A nanobody against a Flavobacteriaceae glyoxylase family protein

The starting design was a nanobody that sat across strands and neighbouring helices of a glyoxylase family protein from Flavobacteriaceae, using all three CDR loops and part of its framework. All structures and outcomes described here were computed, and none was measured in a laboratory.

The target sequence: MIKRDTVMRVGRPTDHLEEITKMYVEGLGFEVIGGFDGHSNFSGRMVGHPKHHYHLEFTTHTNEKAGRAPSLENLLIFYVSNETEYKNAISRISNSGFKKVKSFNPYWEGGAQTFEDLDGYRVVINNGESPF

The starting nanobody: QVQLQESGGGLVQAGESLRLSCAASGGTSNIFLMGWFRQAPGKEREFVASIISSRTAFYAMDFVKGRFTISRDNSKNTLYLQMNSLKPEDTAVYYCAALKQRGGMVPYGEDRYWGQGTQVTVSS

The two are predicted to dock like this:
Amino acid sequence: MIKRDTVMRVGRPTDHLEEITKMYVEGLGFEVIGGFDGHSNFSGRMVGHPKHHYHLEFTTHTNEKAGRAPSLENLLIFYVSNETEYKNAISRISNSGFKKVKSFNPYWEGGAQTFEDLDGYRVVINNGESPF
Amino acid sequence: QVQLQESGGGLVQAGESLRLSCAASGGTSNIFLMGWFRQAPGKEREFVASIISSRTAFYAMDFVKGRFTISRDNSKNTLYLQMNSLKPEDTAVYYCAALKQRGGMVPYGEDRYWGQGTQVTVSS
């Protein structure tokens, strides 16, 4: 059963394992919470906060290319309603190699900013509370 | 069990430098990552820097980047934090941490080990 306290991992392929890991650590204030090298032709880096209910995992394959994001709508969305924390989050992500972009879905143009990582995946920092 | 012992803390004036050390012993095989954290009075513990076994370093915040340098001496199982241009806001207890590599791709259980901490005090 997926319960309230079940931990979610979001997996993402990359050809740029160390660089993408640095972007998310520096840009979103995550830390490296785990990883492995050379296991069945994969290497991985997990980023997030220790004992949190979600984290990201970036993986690379020795022999297969990950390529870029398959669409402009593969989003991670963070609700940062506190104004000071929002401005700090925007500053950090803007200074970590993410590119500020126009959102494909115009819903995210109001009260939010959209950023693209080096693989073409996108992060939205929203200045509102989660609607749920 | 991994045991971590920090050293090198103390009282310094603003603009001076300190080098923290963390010696790892006991069961040190499979250490994937070592890192530094700090806790100022009345604040939560915060990530400062980490280094993985491939010598890739990660730094948490822009204000520590360029002033602090993490490094590891694999022959001694010793982690270092070189802190330059210290400011009063760097005053904190600094903790060494180690994370063992787990099998598989799911982080589970308590594989993070902590030292006792070393006090760094920067006077203005």
């Amino acid at each position: 059963m997926i319960k309230r306290d079940t931990v979610m991992r979001v997996g993402r392929p990359t050809d740029h394992l160390e660089e993408i890991t640095k972007m998310y650590v520096e840009g979103l204030g995550f830390e490296v919470i785990g990883g492995f090298d050379g296991h069945s032709n994969f290497s991985g880096r997990m980023v997030g906060h220790p004992k949190h209910h979600y984290h990201l995992e970036f993986t690379t394959h020795t022999n297969e290319k990950a390529g870029r994001a398959p669409s402009l709508e593969n989003l991670l969305i963070f609700y940062v309603s506190n104004e000071t924390e929002y401005k700090n989050a925007i500053s950090r992500i803007s200074n970590s190699g993410f590119k500020k972009v126009k959102s494909f879905n115009p819903y995210w143009e109001g009260g939010a900013q959209t950023f693209e990582d080096l693989d073409g995946y996108r992060v939205v920092i929203n200045n509102g509370e989660s609607p749920f | 069990q991994v045991q971590l012992q920090e050293s090198g803390g103390g009282l310094v004036q603003a603009g001076e430098s300190l080098r923290l050390s963390c010696a790892a012993s006991g069961g040190t095989s499979n250490i994937f990552l070592m890192g530094w954290f700090r806790q100022a009075p009345g604040k939560e513990r915060e990530f400062v820097a980490s280094i993985i076994s491939s010598r890739t370093a990660f730094y948490a915040m822009d204000f520590v980047k360029g002033r602090f340098t993490i490094s590891r001496d694999n022959s001694k199982n010793t982690l270092y934090l070189q802190m330059n241009s210290l400011k009063p806001e760097d005053t904190a207890v600094y903790y060494c941490a180690a994370l063992k590599q787990r099998g598989g791709m799911v982080p589970y259980g308590e594989d993070r080990y902590w030292g006792q901490g070393t006090q760094v005090t920067v006077s203005s």

Numbering runs sequentially along each chain rather than by an antibody scheme. In CDR1, Phe32 lay over target Gly34, Gly35 and Arg45, and Leu33 met target Val32. In CDR2, Ile52 reached target Arg45, Thr56 rested on target Glu18, and Phe58 covered target Val32 and the helix residues Thr21, Lys22 and Val25. CDR3 set Leu99 against target Ile33 and Gln101 against target Phe36, with salt bridges from Glu110 to target Lys51 and from Arg112 to target Glu31. Framework Phe37 and Phe47 also leaned on that glutamate.

The first mutant combined I52L in CDR2 with P107A in CDR3, and the modelled interface improved. Ile52 had rested against target Arg45, whereas Leu52 only grazed it and target Glu18. Neither proline nor alanine at 107 held a steady contact, so the contacts did not explain the gain, and neither substitution could be credited alone. This mutant became the working design.

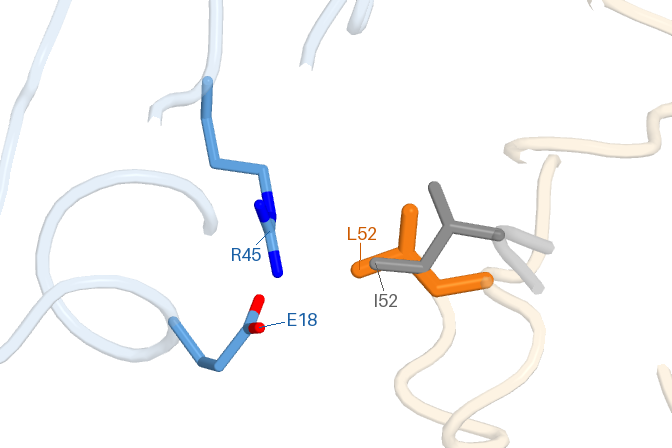
I52L beside target Glu18 and Arg45, with the old side chain in gray, the new one in orange and target residues in blue. Each close-up shows one of several predicted models, with close polar atoms joined by dashes; a bond that most other predictions lack is treated as absent in the text.

G109A, in CDR3, was predicted to be helpful and was kept. The glycine had no stable partner, but Ala109 packed against target Ile33 and formed a main-chain hydrogen bond with that strand residue. Binder Ser54 and Thr56 also gained hydrogen bonds to target Glu18, and binder Val106 met target Met46. Alanine is less flexible than glycine and may have steadied the loop against the strand.

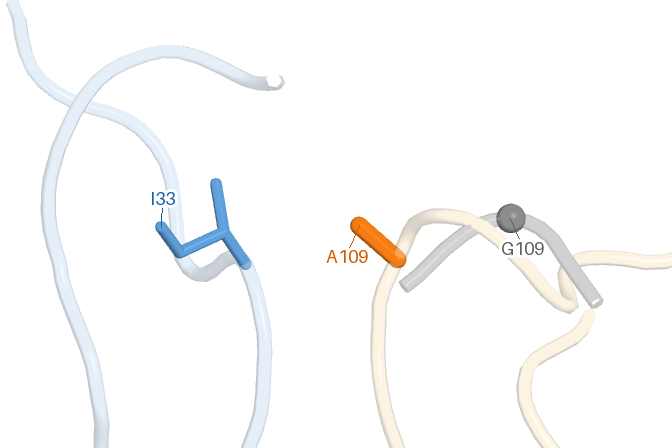
G109A beside target Ile33, with the old binder laid onto the new pose.

With E110H, one position along, the modelled interface was essentially unchanged. By this stage Glu110 only brushed target Lys51, and the histidine found no lasting contact, so there was probably little to lose by removing the charge. The working design retained Glu110.

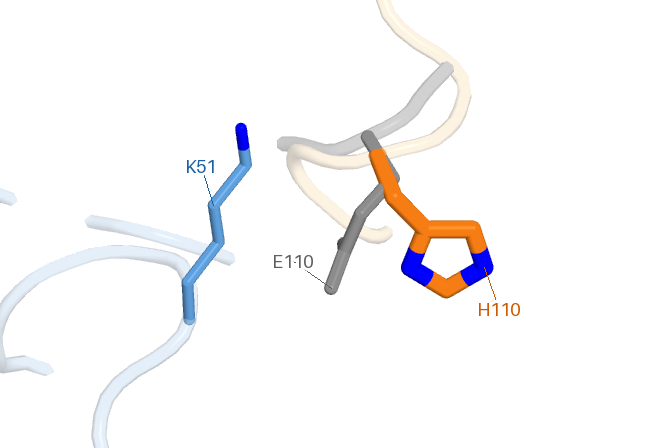
E110H near target Lys51.

The CDR3 substitution V106I was predicted to be harmless but brought no gain, and valine stayed. Both side chains lay against Phe36 and Met46 on the target strands. That hydrophobic patch apparently accommodated an extra carbon without rewarding it.

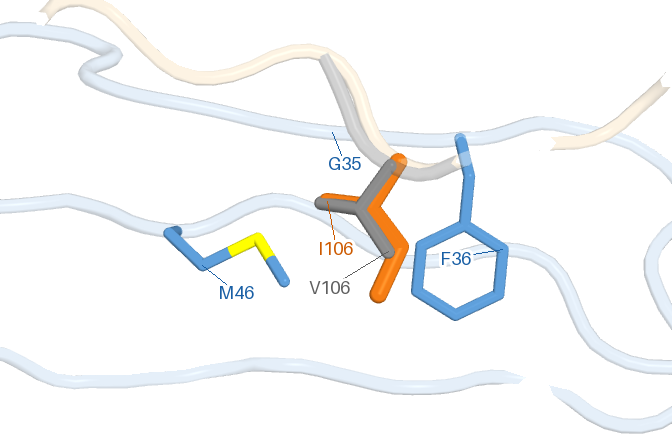
V106I with target Gly35, Phe36 and Met46.

L52Y, in CDR2, made the modelled interface deteriorate sharply and was dropped. Leu52 had by now settled against target Glu18. Tyrosine kept that contact and added packing and a hydrogen bond with target Arg45, but binder Phe32 lost its contact with target Phe36. Since Phe32 also used Arg45, the larger ring may have disturbed its seating.

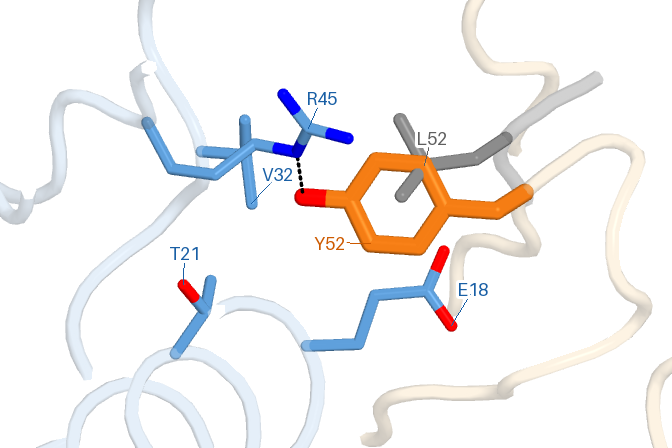
L52Y among target Glu18, Thr21, Val32 and Arg45.

In CDR1, L33F was predicted to be harmful, so leucine remained. The phenylalanine sat on target Val32 just as the leucine had, and binder Leu52 picked up target Arg45. Those contacts offered no clear reason for the loss, although a rigid ring may have fitted the space less well.

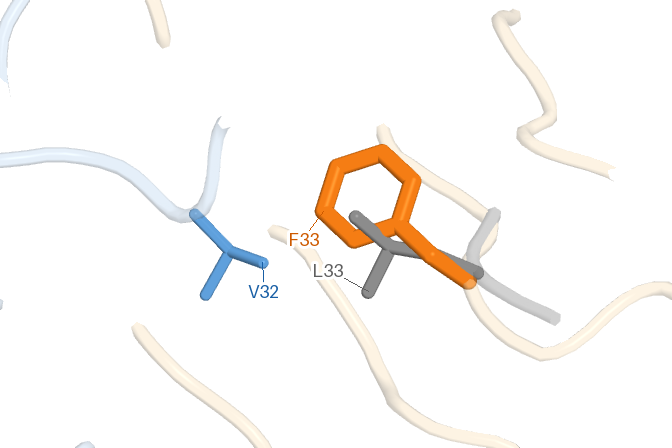
L33F against target Val32.

Pairing F32Y in CDR1 with G104F in CDR3 left the modelled interface about where it was. Phe32 had been lying on target Gly35, Phe36 and Arg45; Tyr32 covered Gly34 and Gly35 and hydrogen-bonded to Arg45. Phe104 packed against target His39, which the glycine had only skimmed, and binder Ala109 reached target Pro50. However, binder Ser54 and Thr56 lost their bonds to target Glu18, and binder Gln101 left target Phe36. Gains and losses may have cancelled, and neither substitution was kept.

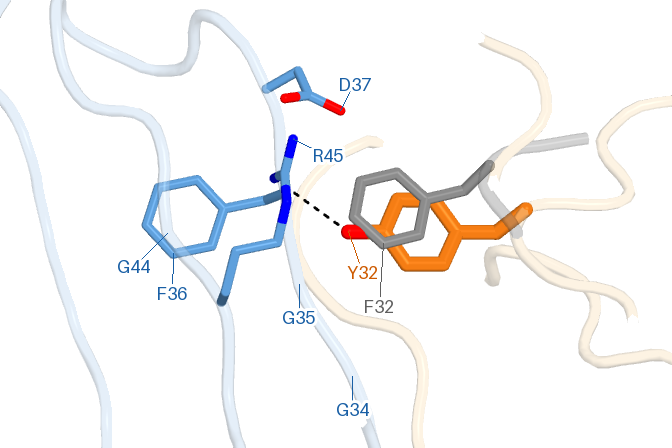
F32Y with target Gly34, Gly35, Phe36, Asp37, Gly44 and Arg45.

F32N together with A109M was predicted to be very harmful. The mutant could not be placed on the target with confidence, so there were no new contacts to interpret. It removed the CDR1 ring from target Gly35, Phe36 and Arg45 and put a long side chain where binder Ala109 had sat close to target Ile33. Either could have been responsible, and both were discarded.

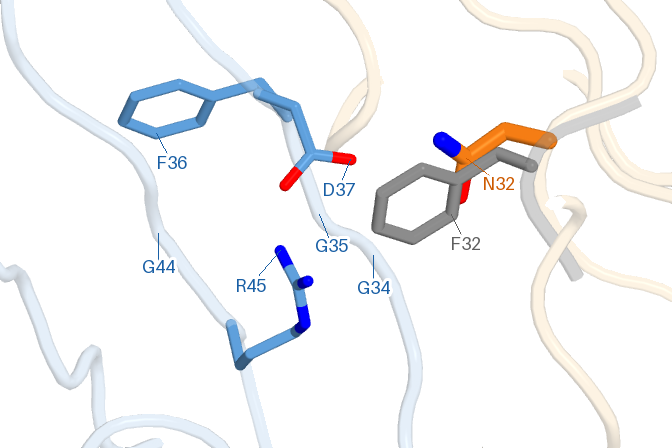
F32N shown with target Gly34 through Asp37, Gly44 and Arg45.

When G104D and M105G were made together in CDR3, the modelled interface improved, and both entered the working design. Asp104 was as marginal to target His39 as the glycine had been. Met105 had brushed target Phe36, and Gly105 brushed Gly35 and Phe36. The bonds from binder Ser54 and Thr56 to target Glu18 disappeared, as did the contact of binder Gln101 with target Phe36. None of this accounted for the gain, though moving the glycine might have let the loop turn more comfortably.

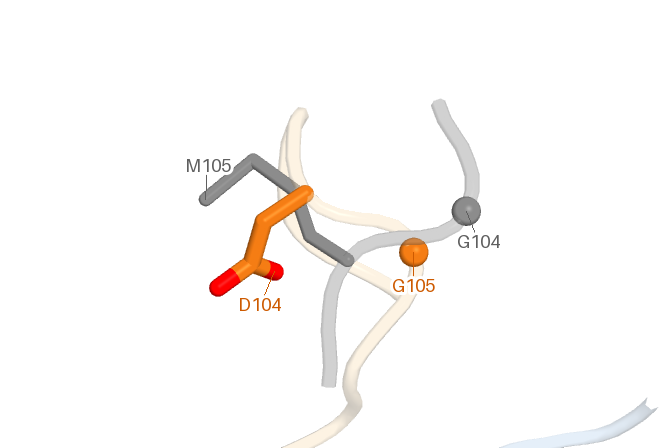
G104D and M105G, with no target residue close enough to be drawn.

Y108L, also in CDR3, was predicted to make little difference. The tyrosine lay at the fringe of target Ile33 and Gly34, and leucine made similarly light contact there and with target Met46, while binder Val106 lost target Phe36. The ring seemed to contribute little, but Tyr108 stayed in the working design.

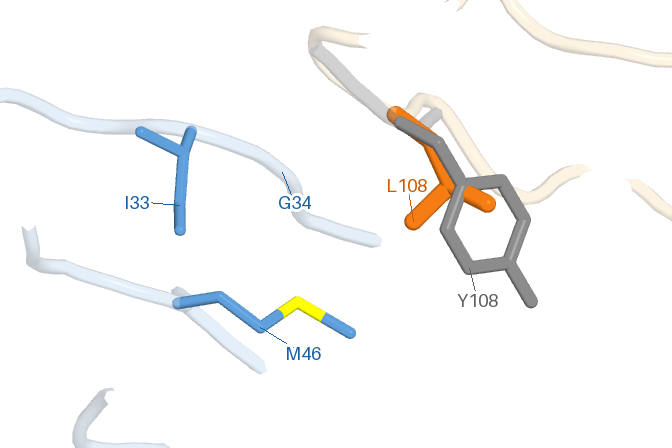
Y108L near target Ile33, Gly34 and Met46.

The modelled interface deteriorated with D104I. Where the aspartate had hardly reached target His39, Ile104 packed against it and hydrogen-bonded to it through the backbone. Binder Leu52, Ser54 and Thr56 also regained their contacts with target Glu18. The richer contacts did not explain the poorer result, a reminder that added contacts need not mean a better design. Asp104 was retained.

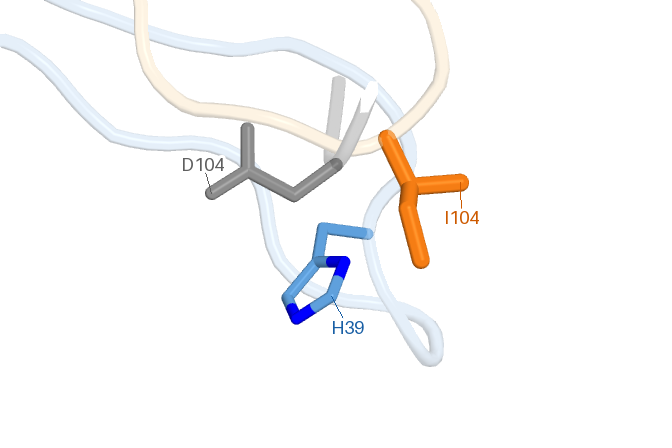
D104I beside target His39, with the old binder laid onto the new pose.

A57E, in CDR2, was predicted to be harmful and was set aside. Ala57 had just reached target Lys22, whereas Glu57 lay against target Glu18. Binder Tyr59 gained a hydrogen bond to that glutamate and packing on target Thr21, but binder Phe58 lost target Thr21, Lys22 and Val25. Losing that aromatic cover on the helix was a plausible cost, as was binder Arg55 approaching the likewise positive target Arg45.

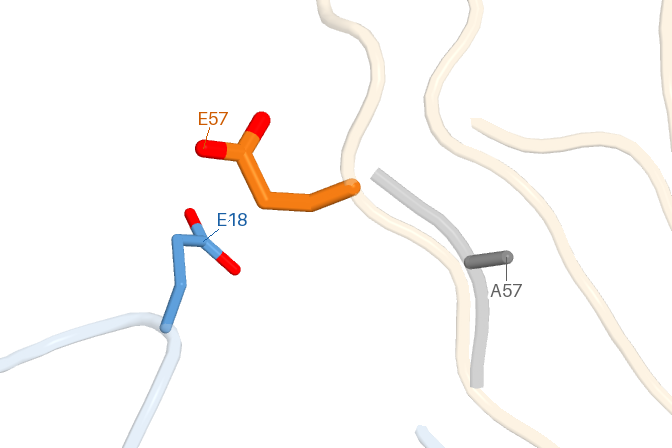
A57E beside target Glu18, with the old binder superposed on the new pose.

The mutant carrying L33I in CDR1 and R112E in CDR3 showed a large deterioration of the modelled interface and was not kept. Binder residue 33 shifted from target Val32 to Gly34, and Glu112 gave up the salt bridge to target Glu31 for a glancing contact with target Lys51. Binder Phe32 lost target Arg45, binder Val106 lost target Phe36, and the main-chain bond between binder Ala107 and target Gly35 broke. Charge reversal beside a glutamate was a natural suspect, but its effect could not be separated from that of L33I.

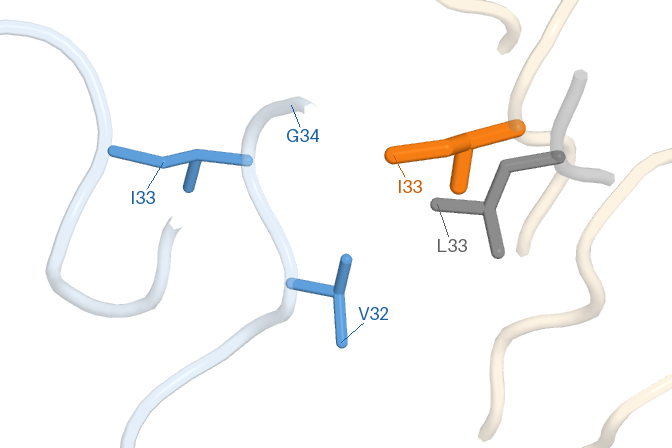
L33I with target Val32, Ile33 and Gly34.

On its own, F32N was predicted to be severely harmful, and phenylalanine stayed. Asn32 hydrogen-bonded to target Asp37, and binder Thr56 regained its bond to target Glu18, but the packing on target Gly35, Phe36 and Arg45 was gone. A small polar group apparently could not replace a ring here. This substitution might therefore have sufficed to spoil the earlier pairing with A109M.

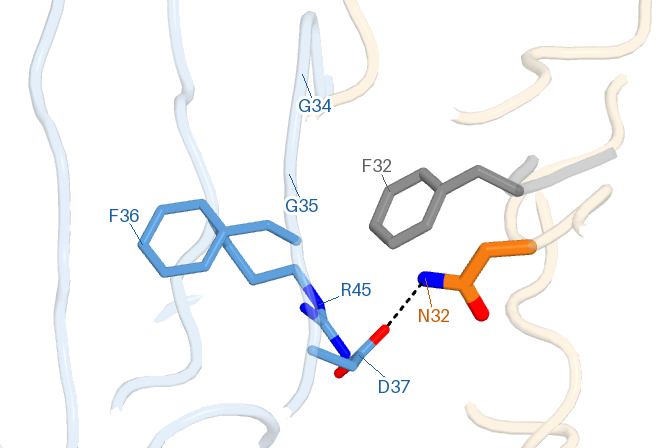
F32N near target Gly34, Gly35, Phe36, Asp37 and Arg45.

At the same position, F32W improved the modelled interface and joined the working design. Tryptophan kept target Gly35 and Arg45, gave up Phe36, extended over Val32 and Gly34, and hydrogen-bonded to Asp37. Adjacent glycines leave a strand's backbone exposed, and the broad indole probably suited that flat surface while supplying a polar contact that phenylalanine could not.

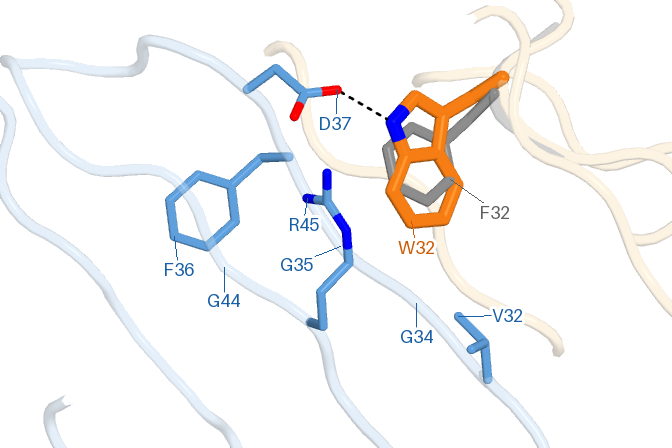
F32W with target Val32, Gly34 through Asp37, Gly44 and Arg45.

Next door, L33K was predicted to do substantial harm and was rejected. Lysine preserved the leucine's packing on target Val32 and added a hydrogen bond to its backbone, while binder Leu52 gained target Arg45. That bond probably did not repay the cost of bringing a charge into a hydrophobic contact.

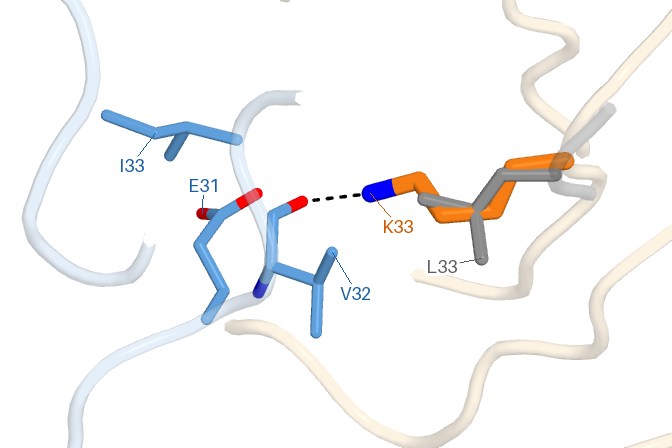
L33K beside target Glu31, Val32 and Ile33.

With L33I in CDR1 and A57Q in CDR2, the modelled interface deteriorated, and neither was adopted. Ile33 stayed on target Val32. Gln57 packed against target Glu18 and hydrogen-bonded to target Lys22, which alanine had only grazed. Binder Tyr59 gained target Glu18, Thr21 and Val32, but binder Thr56 lost Glu18 and binder Phe58 lost Thr21 and Lys22. The resemblance to A57E suggested that a longer side chain at 57 displaced CDR2, although L33I may have contributed.

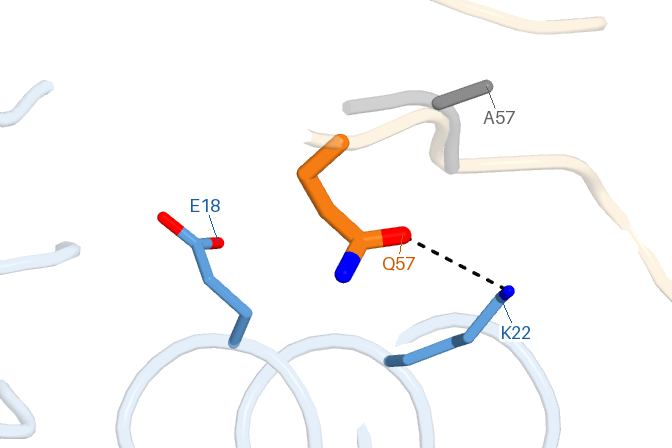
A57Q with target Glu18 and Lys22, the old binder laid onto the new pose.

The best design overall was the working design reached with F32W, which also carried I52L, G104D, M105G, P107A and G109A. Its interface was modelled with confidence and was greatly improved over the start.

The final sequence: QVQLQESGGGLVQAGESLRLSCAASGGTSNIWLMGWFRQAPGKEREFVASILSSRTAFYAMDFVKGRFTISRDNSKNTLYLQMNSLKPEDTAVYYCAALKQRGDGVAYAEDRYWGQGTQVTVSS

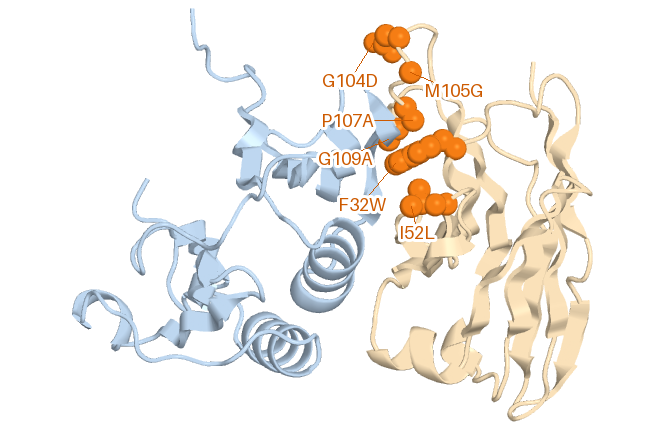
The whole final complex, with the target in pale blue, the binder in pale orange and side chains that differ from the start as orange spheres.

Taken together, the predictions favored a broad aromatic at binder position 32, best of all tryptophan, over target Gly34, Gly35 and Arg45, with leucine at 33 on target Val32. They favored a CDR3 lying close along that strand, with Ala107 and Ala109 bonded through the main chain to target Gly35 and Ile33, a branched hydrophobic residue at 106 on target Phe36, and the Asp104 and Gly105 pair near target His39. The best model also kept binder Phe58 on the target helix and binder Phe37, Phe47 and Arg112 around target Glu31, while positions 108 and 110 tolerated the changes tried. On the binder, the predictions argued against asparagine at 32, phenylalanine or lysine at 33, tyrosine at 52, isoleucine at 104, long side chains at 57 and, less certainly, an acid at 112. A new hydrogen bond was generally a poor exchange for the packing of the binder's aromatic rings at 32 and 58.